User: An exposed phenylalanine sits on a helix of this target, a ribonuclease P protein component from Flavobacteriales. How does a 63-residue minibinder meet it?

Target sequence: MDDDGHREPHSRQGLNVSTPPSDSPDLKQGRDRSLKRRVVIDRVFAEGMSAKGFPLIARYALVAPDGPAPSRVAFTVSKKRLRKAVDRNRTKRLMRESWRLHRSTFESTLPPAHQWAVVLIFVGKALPTADEMERGMVKLLGRMCAPASDNA

Starting binder: QDIFEQLRDEFIVYIEMTDEDGELRGSVKRTVRDISKNLKDNFGGVASREIDRLTDEFIELLR

Computed backbone of the complex, before any changes:
Amino acid sequence: MDDDGHREPHSRQGLNVSTPPSDSPDLKQGRDRSLKRRVVIDRVFAEGMSAKGFPLIARYALVAPDGPAPSRVAFTVSKKRLRKAVDRNRTKRLMRESWRLHRSTFESTLPPAHQWAVVLIFVGKALPTADEMERGMVKLLGRMCAPASDNA
Amino acid sequence: QDIFEQLRDEFIVYIEMTDEDGELRGSVKRTVRDISKNLKDNFGGVASREIDRLTDEFIELLR
């Protein structure tokens, strides 16, 4: 990353790649980015791909776009994994933050005229630390970027 | 094995997301079977019998 050019974060003017459009999906994390439609959830579970990065599993599929975001995500923590609601809510917050921080490479894999539908599933046995969640999320997202069956 | 634990986690989460009043529906049973089929396609025949058994157990629990 050095003088190849030393070009990535360099003195180039007109860094149009560094000026995101006003409707950039990374600027919004809210209702437009939540996966809620039952038909889509059913499809993700029935037909989607799977990836794992402990303490997380993902089911994900390409679907028709619903809004401008590259992905819609459901963050799930089962009562069978963490019994207390406060613990589940805290874990979901960690999942959302780590997803937001690391999702961009996976979202860049999106083919035209599609949207990623993702169900993220916590599978740990206790409250995760932020470091544990981040390591799992990075591993998970890396696996989600790989073709699931390059060679079947 | 990790496969069976993954299947169990996916079934439980799917049920929790879709069955808010506890009623069993035909579409839920179909989706549970499709989850099972998708997982078998990813892991091959050695695990298929156990995946089928676990799937049948979960469908019975949805009655």

Model: The binder lays its first two helices against that residue, Phe45, and the neighboring strands. Its Tyr14, Met17 and Ile35 touch the ring, while its Asp9 and Glu10 form salt bridges with target Arg81 and Arg59. All structures and outcomes here are predicted, with none measured.

User: What does N42Q do in the binder's second helix?

Model: It outperforms the start in silico and becomes the working design. Asn42 has no stable contact, whereas Gln42 hydrogen-bonds to target Ser50. The extra methylene probably brings the amide within reach.

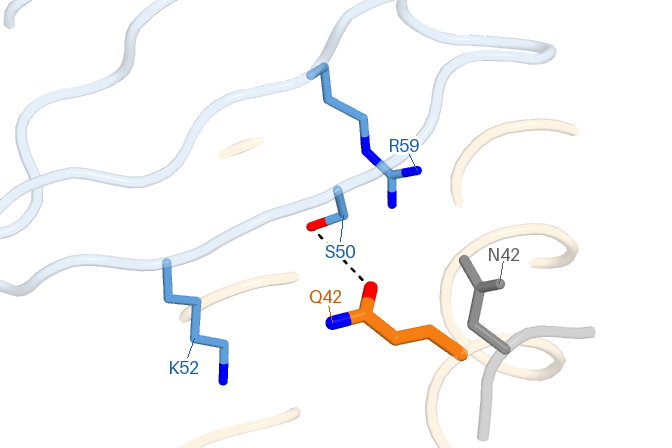
N42Q near target Ser50, Lys52 and Arg59, with the old side chain gray, the new one orange and target residues blue. Throughout, dashed lines are the polar contacts of just the one model drawn; only those that persist from model to model count as bonds in the text.

User: And E10I, in the first helix?

Model: E10I is superior by the score and is carried forward. Glu10's salt bridge with target Arg59 gives way to Ile10 resting against target Phe45 and Ile57, suggesting that this spot suits a hydrocarbon better than a charge. Binder Thr31 also gains contact with target Asp42, and binder Gln42 bonds to the target's Gly48 backbone, though binder Gln6 loses its hydrogen bonds.

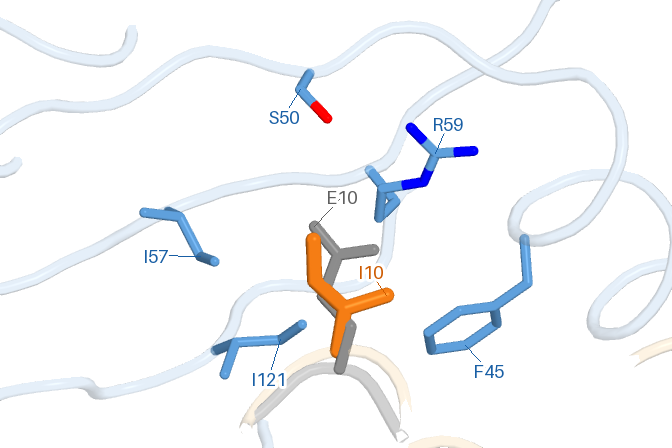
E10I with target Phe45, Ile57 and Arg59.

User: What about Q6E, earlier in that helix?

Model: The score is essentially unchanged, so Gln6 stays. Glu6 keeps the contact with target Ile57 and adds a salt bridge to target Lys52, perhaps too exposed to water to add much.

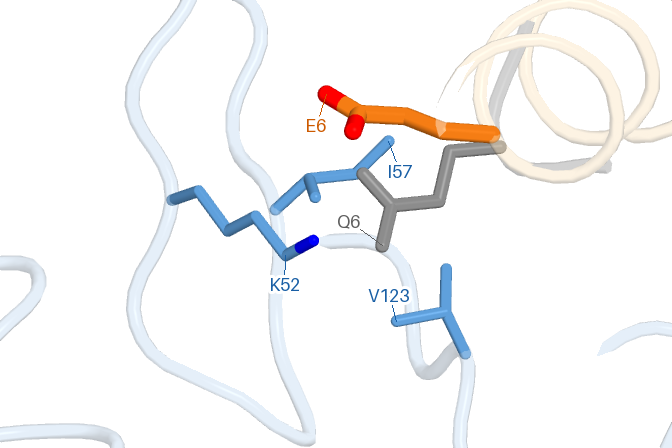
Q6E with target Lys52, Ile57 and Val123.

User: Suppose the two helices change together, with Q6E+I35V?

Model: That pair is computed to be strongly unfavorable and is dropped. Glu6 trades target Ile57 for bonds to Ser50 and Lys52, and Val35 still touches target Phe45. However, binder Asn38 loses contact with target Ala46 and Glu47, and binder Gln42 loses the Gly48 backbone. Since Q6E alone is neutral, suspicion falls on the valine.

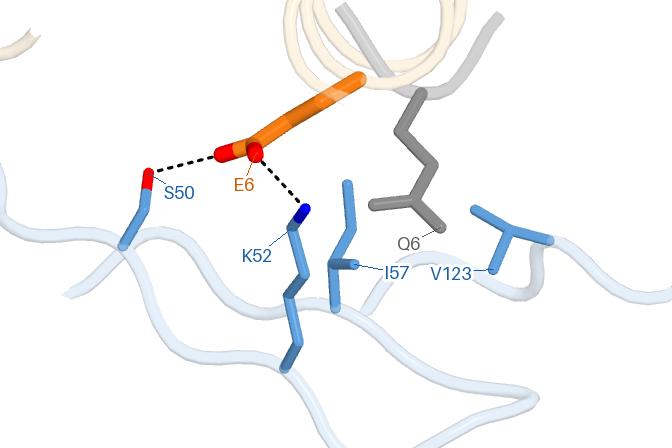
The Q6E mutation of the pair, with target Ser50, Lys52 and Ile57.

User: What does I35V do alone?

Model: It underperforms badly in silico, so Ile35 stays. Both side chains touch target Phe45, but valine is a carbon smaller and probably covers the ring less well. Binder Gln42 also loses a hydrogen bond to target Arg59.

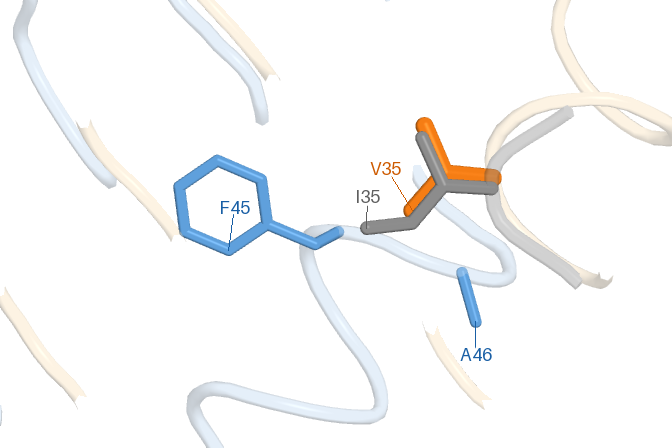
I35V beside target Phe45 and Ala46.

User: How does Y14M fare in the first helix?

Model: It is far inferior by the score and is discarded. Tyr14 lies against target Phe45 and Asp42 and hydrogen-bonds to the aspartate. Met14 keeps only Phe45, and the contacts of binder Thr31 with Asp42 and binder Gln42 with target Arg59 disappear. Tyrosine seems to suit this border because it offers both a ring and a hydroxyl.

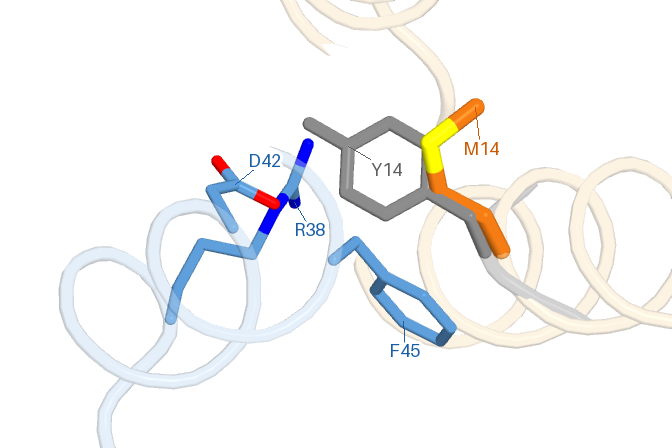
Y14M with target Arg38, Asp42 and Phe45.

User: What about Q1M, at the binder's N-terminus?

Model: It makes no real difference to the score and is not kept. Neither residue engages the target, although binder Met17 loses contact with target Val119.

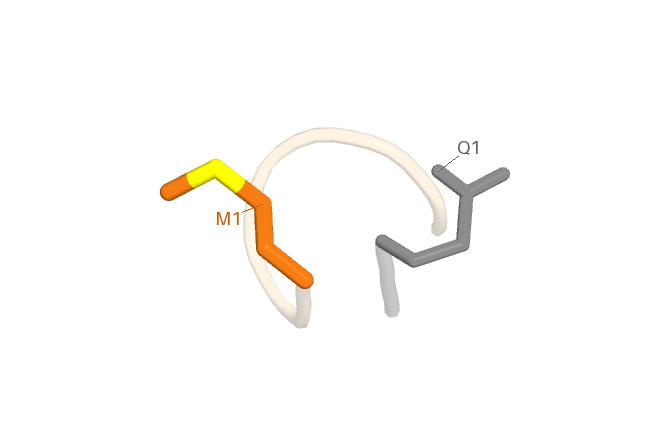
Q1M, with no target residue close enough to draw.

User: And D9Y, in the first helix?

Model: The design comes out level in silico, so Asp9 remains. Aspartate forms a salt bridge with target Arg81 and touches Val123, while tyrosine lies against both and against Ser78. The added surface may offset the lost charge pair. Binder Met17 and Gln42 also lose their contacts with target Val119 and Arg59, respectively.

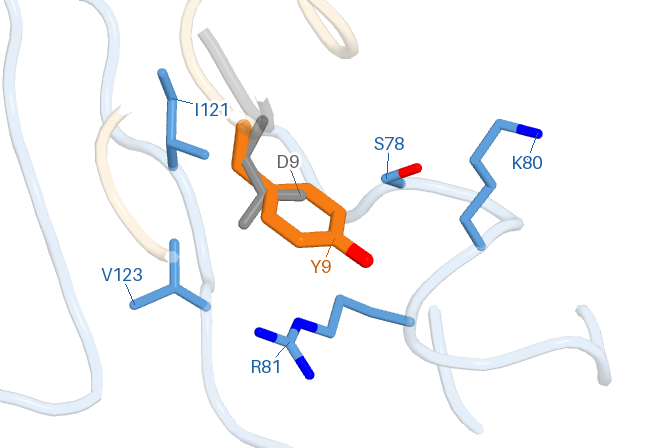
D9Y with target Ser78, Arg81 and Val123.

User: What happens with I35L?

Model: It is computed to be favorable and joins the working design. Leu35 touches target Phe45, as isoleucine does. Leucine branches farther from the backbone and suits helices better than isoleucine or valine, which may improve the fit. The backbone of binder Met17 gains a hydrogen bond to target Arg38, while binder Gln42 loses its bond to Arg59.

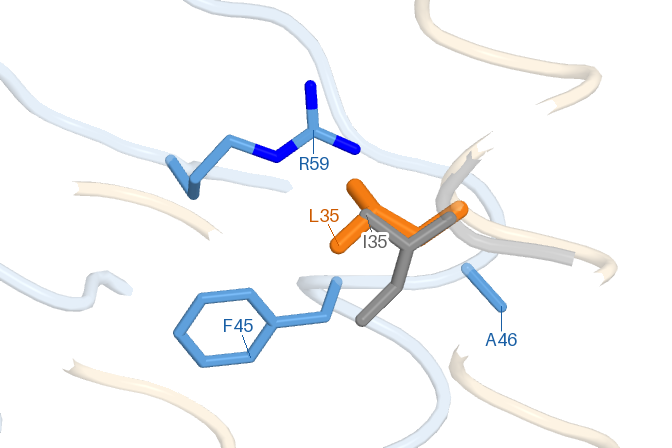
I35L with target Phe45, Ala46 and Arg59.

User: And T31I, a helical turn away?

Model: The score holds about steady, and Thr31 stays. Either residue leans on target Asp42, whose charge offers a larger hydrocarbon little. The backbone bond from binder Met17 to target Arg38 is lost at no evident cost.

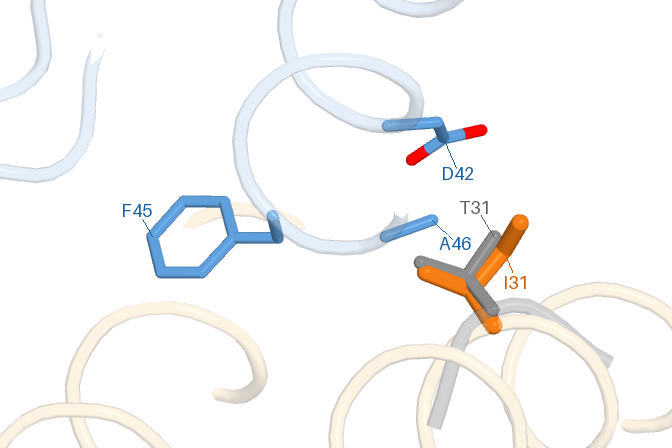
T31I with target Asp42, Phe45 and Ala46.

User: How about L35I+Q42G?

Model: Together they underperform by a wide margin in silico, and neither is kept. Ile35 still meets target Phe45, but Gly42 has no side chain to bond to the target's Gly48 backbone. Binder Asn38 loses that backbone too, and binder Met17 loses target Arg38. Reverting to isoleucine gives up an earlier gain, and glycine may add to the damage by loosening the helix.

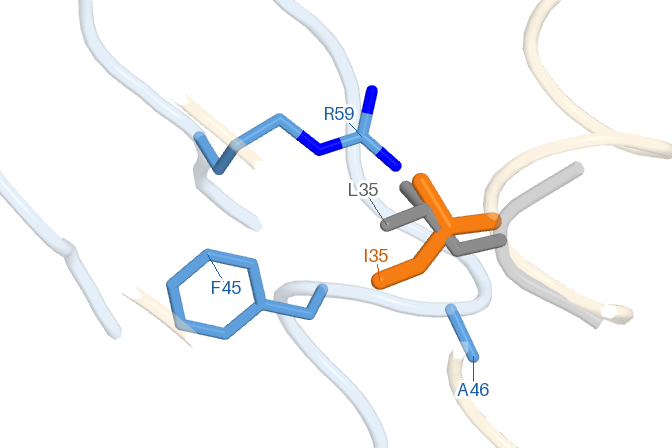
The L35I mutation of the pair, with target Phe45, Ala46 and Arg59.

User: What does K37A do in the second helix?

Model: It is computed to be neutral and is left out. Neither lysine nor alanine has a lasting contact with the target here.

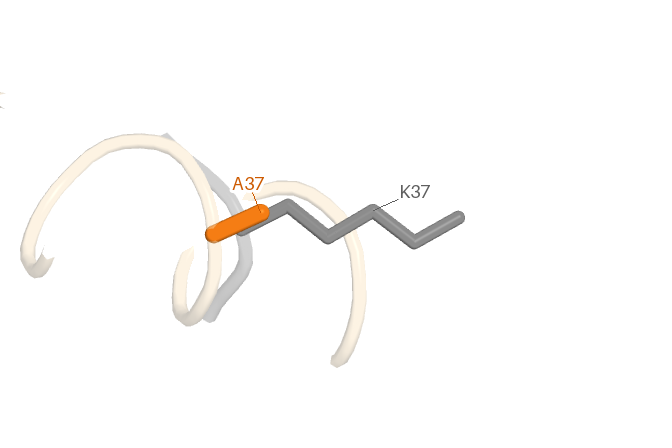
K37A, with no target residue in range to draw.

User: And V13L, in the first helix?

Model: By the score it is much inferior, so Val13 stays. Valine sits against target Thr76 and Ile121, and leucine touches those plus Ser78. The contacts alone don't explain the drop, but the larger side chain may crowd a snug space against the strands.

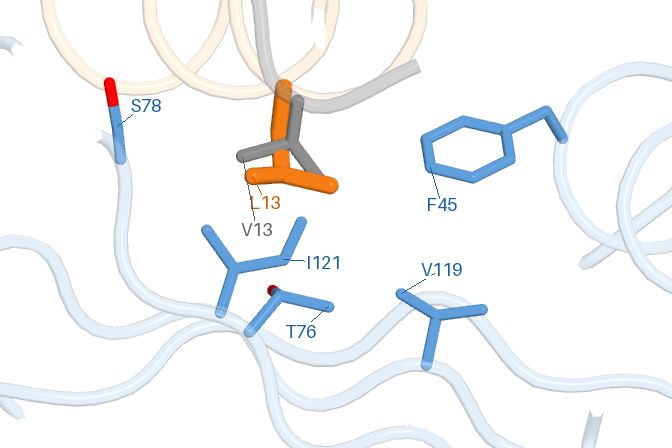
V13L with target Thr76, Ser78 and Ile121.

User: What comes of Q6E+K29I?

Model: This pair outperforms the working design in silico, and both mutations are carried forward. Position 6 moves from target Ile57 to Lys52 and Val123, forming a salt bridge with the lysine. Position 29, in the second helix, makes no stable target contact before or after. Binder Tyr14 gains target Ile41, while binder Glu16 and Met17 lose hydrogen bonds to target Ser78 and Arg38. Q6E alone is neutral in an earlier background and K29I is never tried alone, so neither can take the credit.

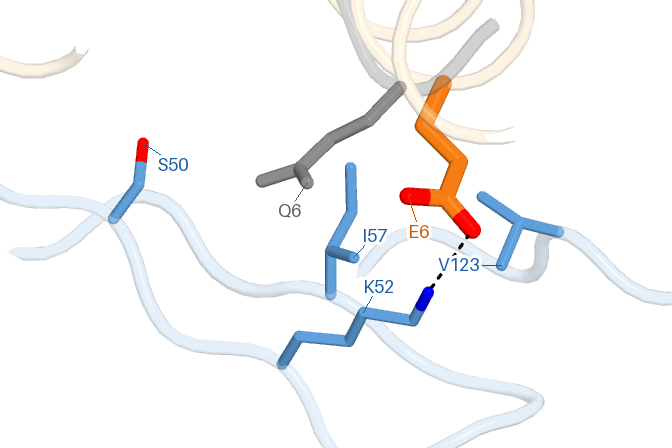
The Q6E mutation of the pair, with target Lys52, Ile57 and Val123.

User: What about E23V, in the loop between those helices?

Model: The result is about even by the score, and Glu23 remains. Val23 adds a contact with target Arg38 that glutamate lacks, but this peripheral touch apparently matters little.

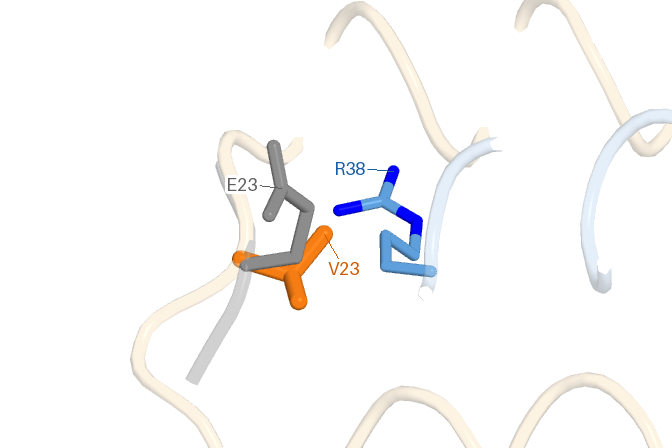
E23V beside target Arg38.

User: And L35V?

Model: It is computed to be highly unfavorable, so Leu35 stays. Valine again touches target Phe45, but probably fills the space poorly. Binder Asn38 loses the target's Gly48 backbone and binder Glu6 its close fit against target Lys52 and Val123, although binder Glu16 regains its bond to target Ser78.

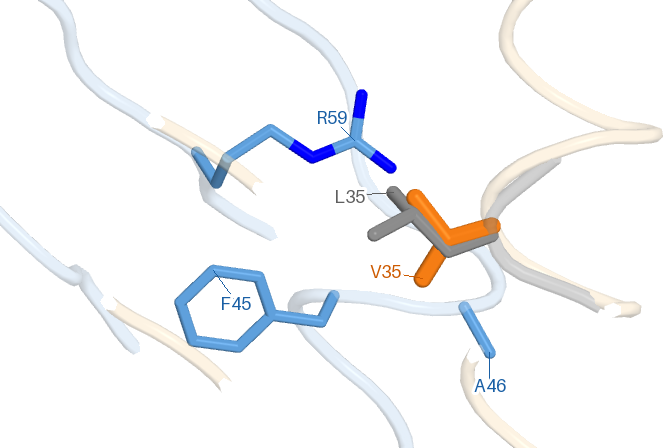
L35V with target Phe45, Ala46 and Arg59.

User: How does L7T+S48K fare, in the binder's first and third helices?

Model: It is inferior by the score and is set aside. Neither position engages the target before or after. Binder Glu6 nevertheless loses its close fit against target Lys52 and Val123, and binder Tyr14 loses target Ile41, while binder Glu16 bonds to target Ser78 again. The helices may shift within the binder, but the two mutations' effects cannot be separated.

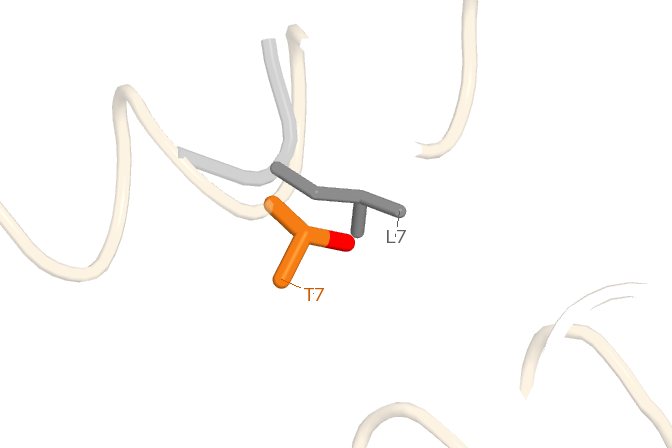
The L7T mutation of the pair, with no target residue near enough to draw.

User: Which design is best overall?

Model: The one carrying Q6E+E10I+K29I+I35L+N42Q, which is far superior to the start by the score and has a confidently predicted interface.

Final binder: QDIFEELRDIFIVYIEMTDEDGELRGSVIRTVRDLSKNLKDQFGGVASREIDRLTDEFIELLR

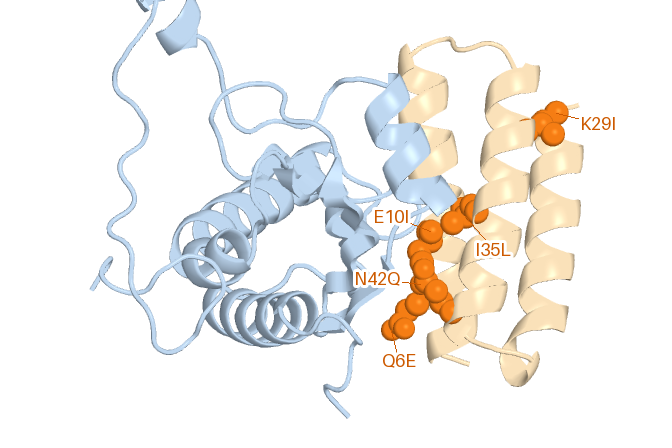
The final complex, with the target pale blue, the binder pale orange and side chains that differ from the start as orange spheres.

User: So what does this target want from a binder?

Model: The predictions favor a closely fitted nonpolar cluster around target Phe45, made of binder Ile10, Tyr14, Met17 and Leu35. Position 10 does better with isoleucine than glutamate, position 14 with a tyrosine that also bonds to target Asp42, and position 35 with leucine over isoleucine, with valine well behind. Position 13 favors a compact valine against target Thr76 and Ile121.

At the rim, the modelled interface uses amides, with binder Asn38 and Gln42 bonding to the target's Gly48 backbone and Gln42 reaching Ser50. Binder Glu6 and Asp9 pair with target Lys52 and Arg81, though neither salt bridge shows a clear benefit alone.

The predictions argue against shrinking position 35, enlarging position 13 or giving up Tyr14, and possibly against glycine at position 42. They favor a good fit around the target's phenylalanine over extra contacts at the edges.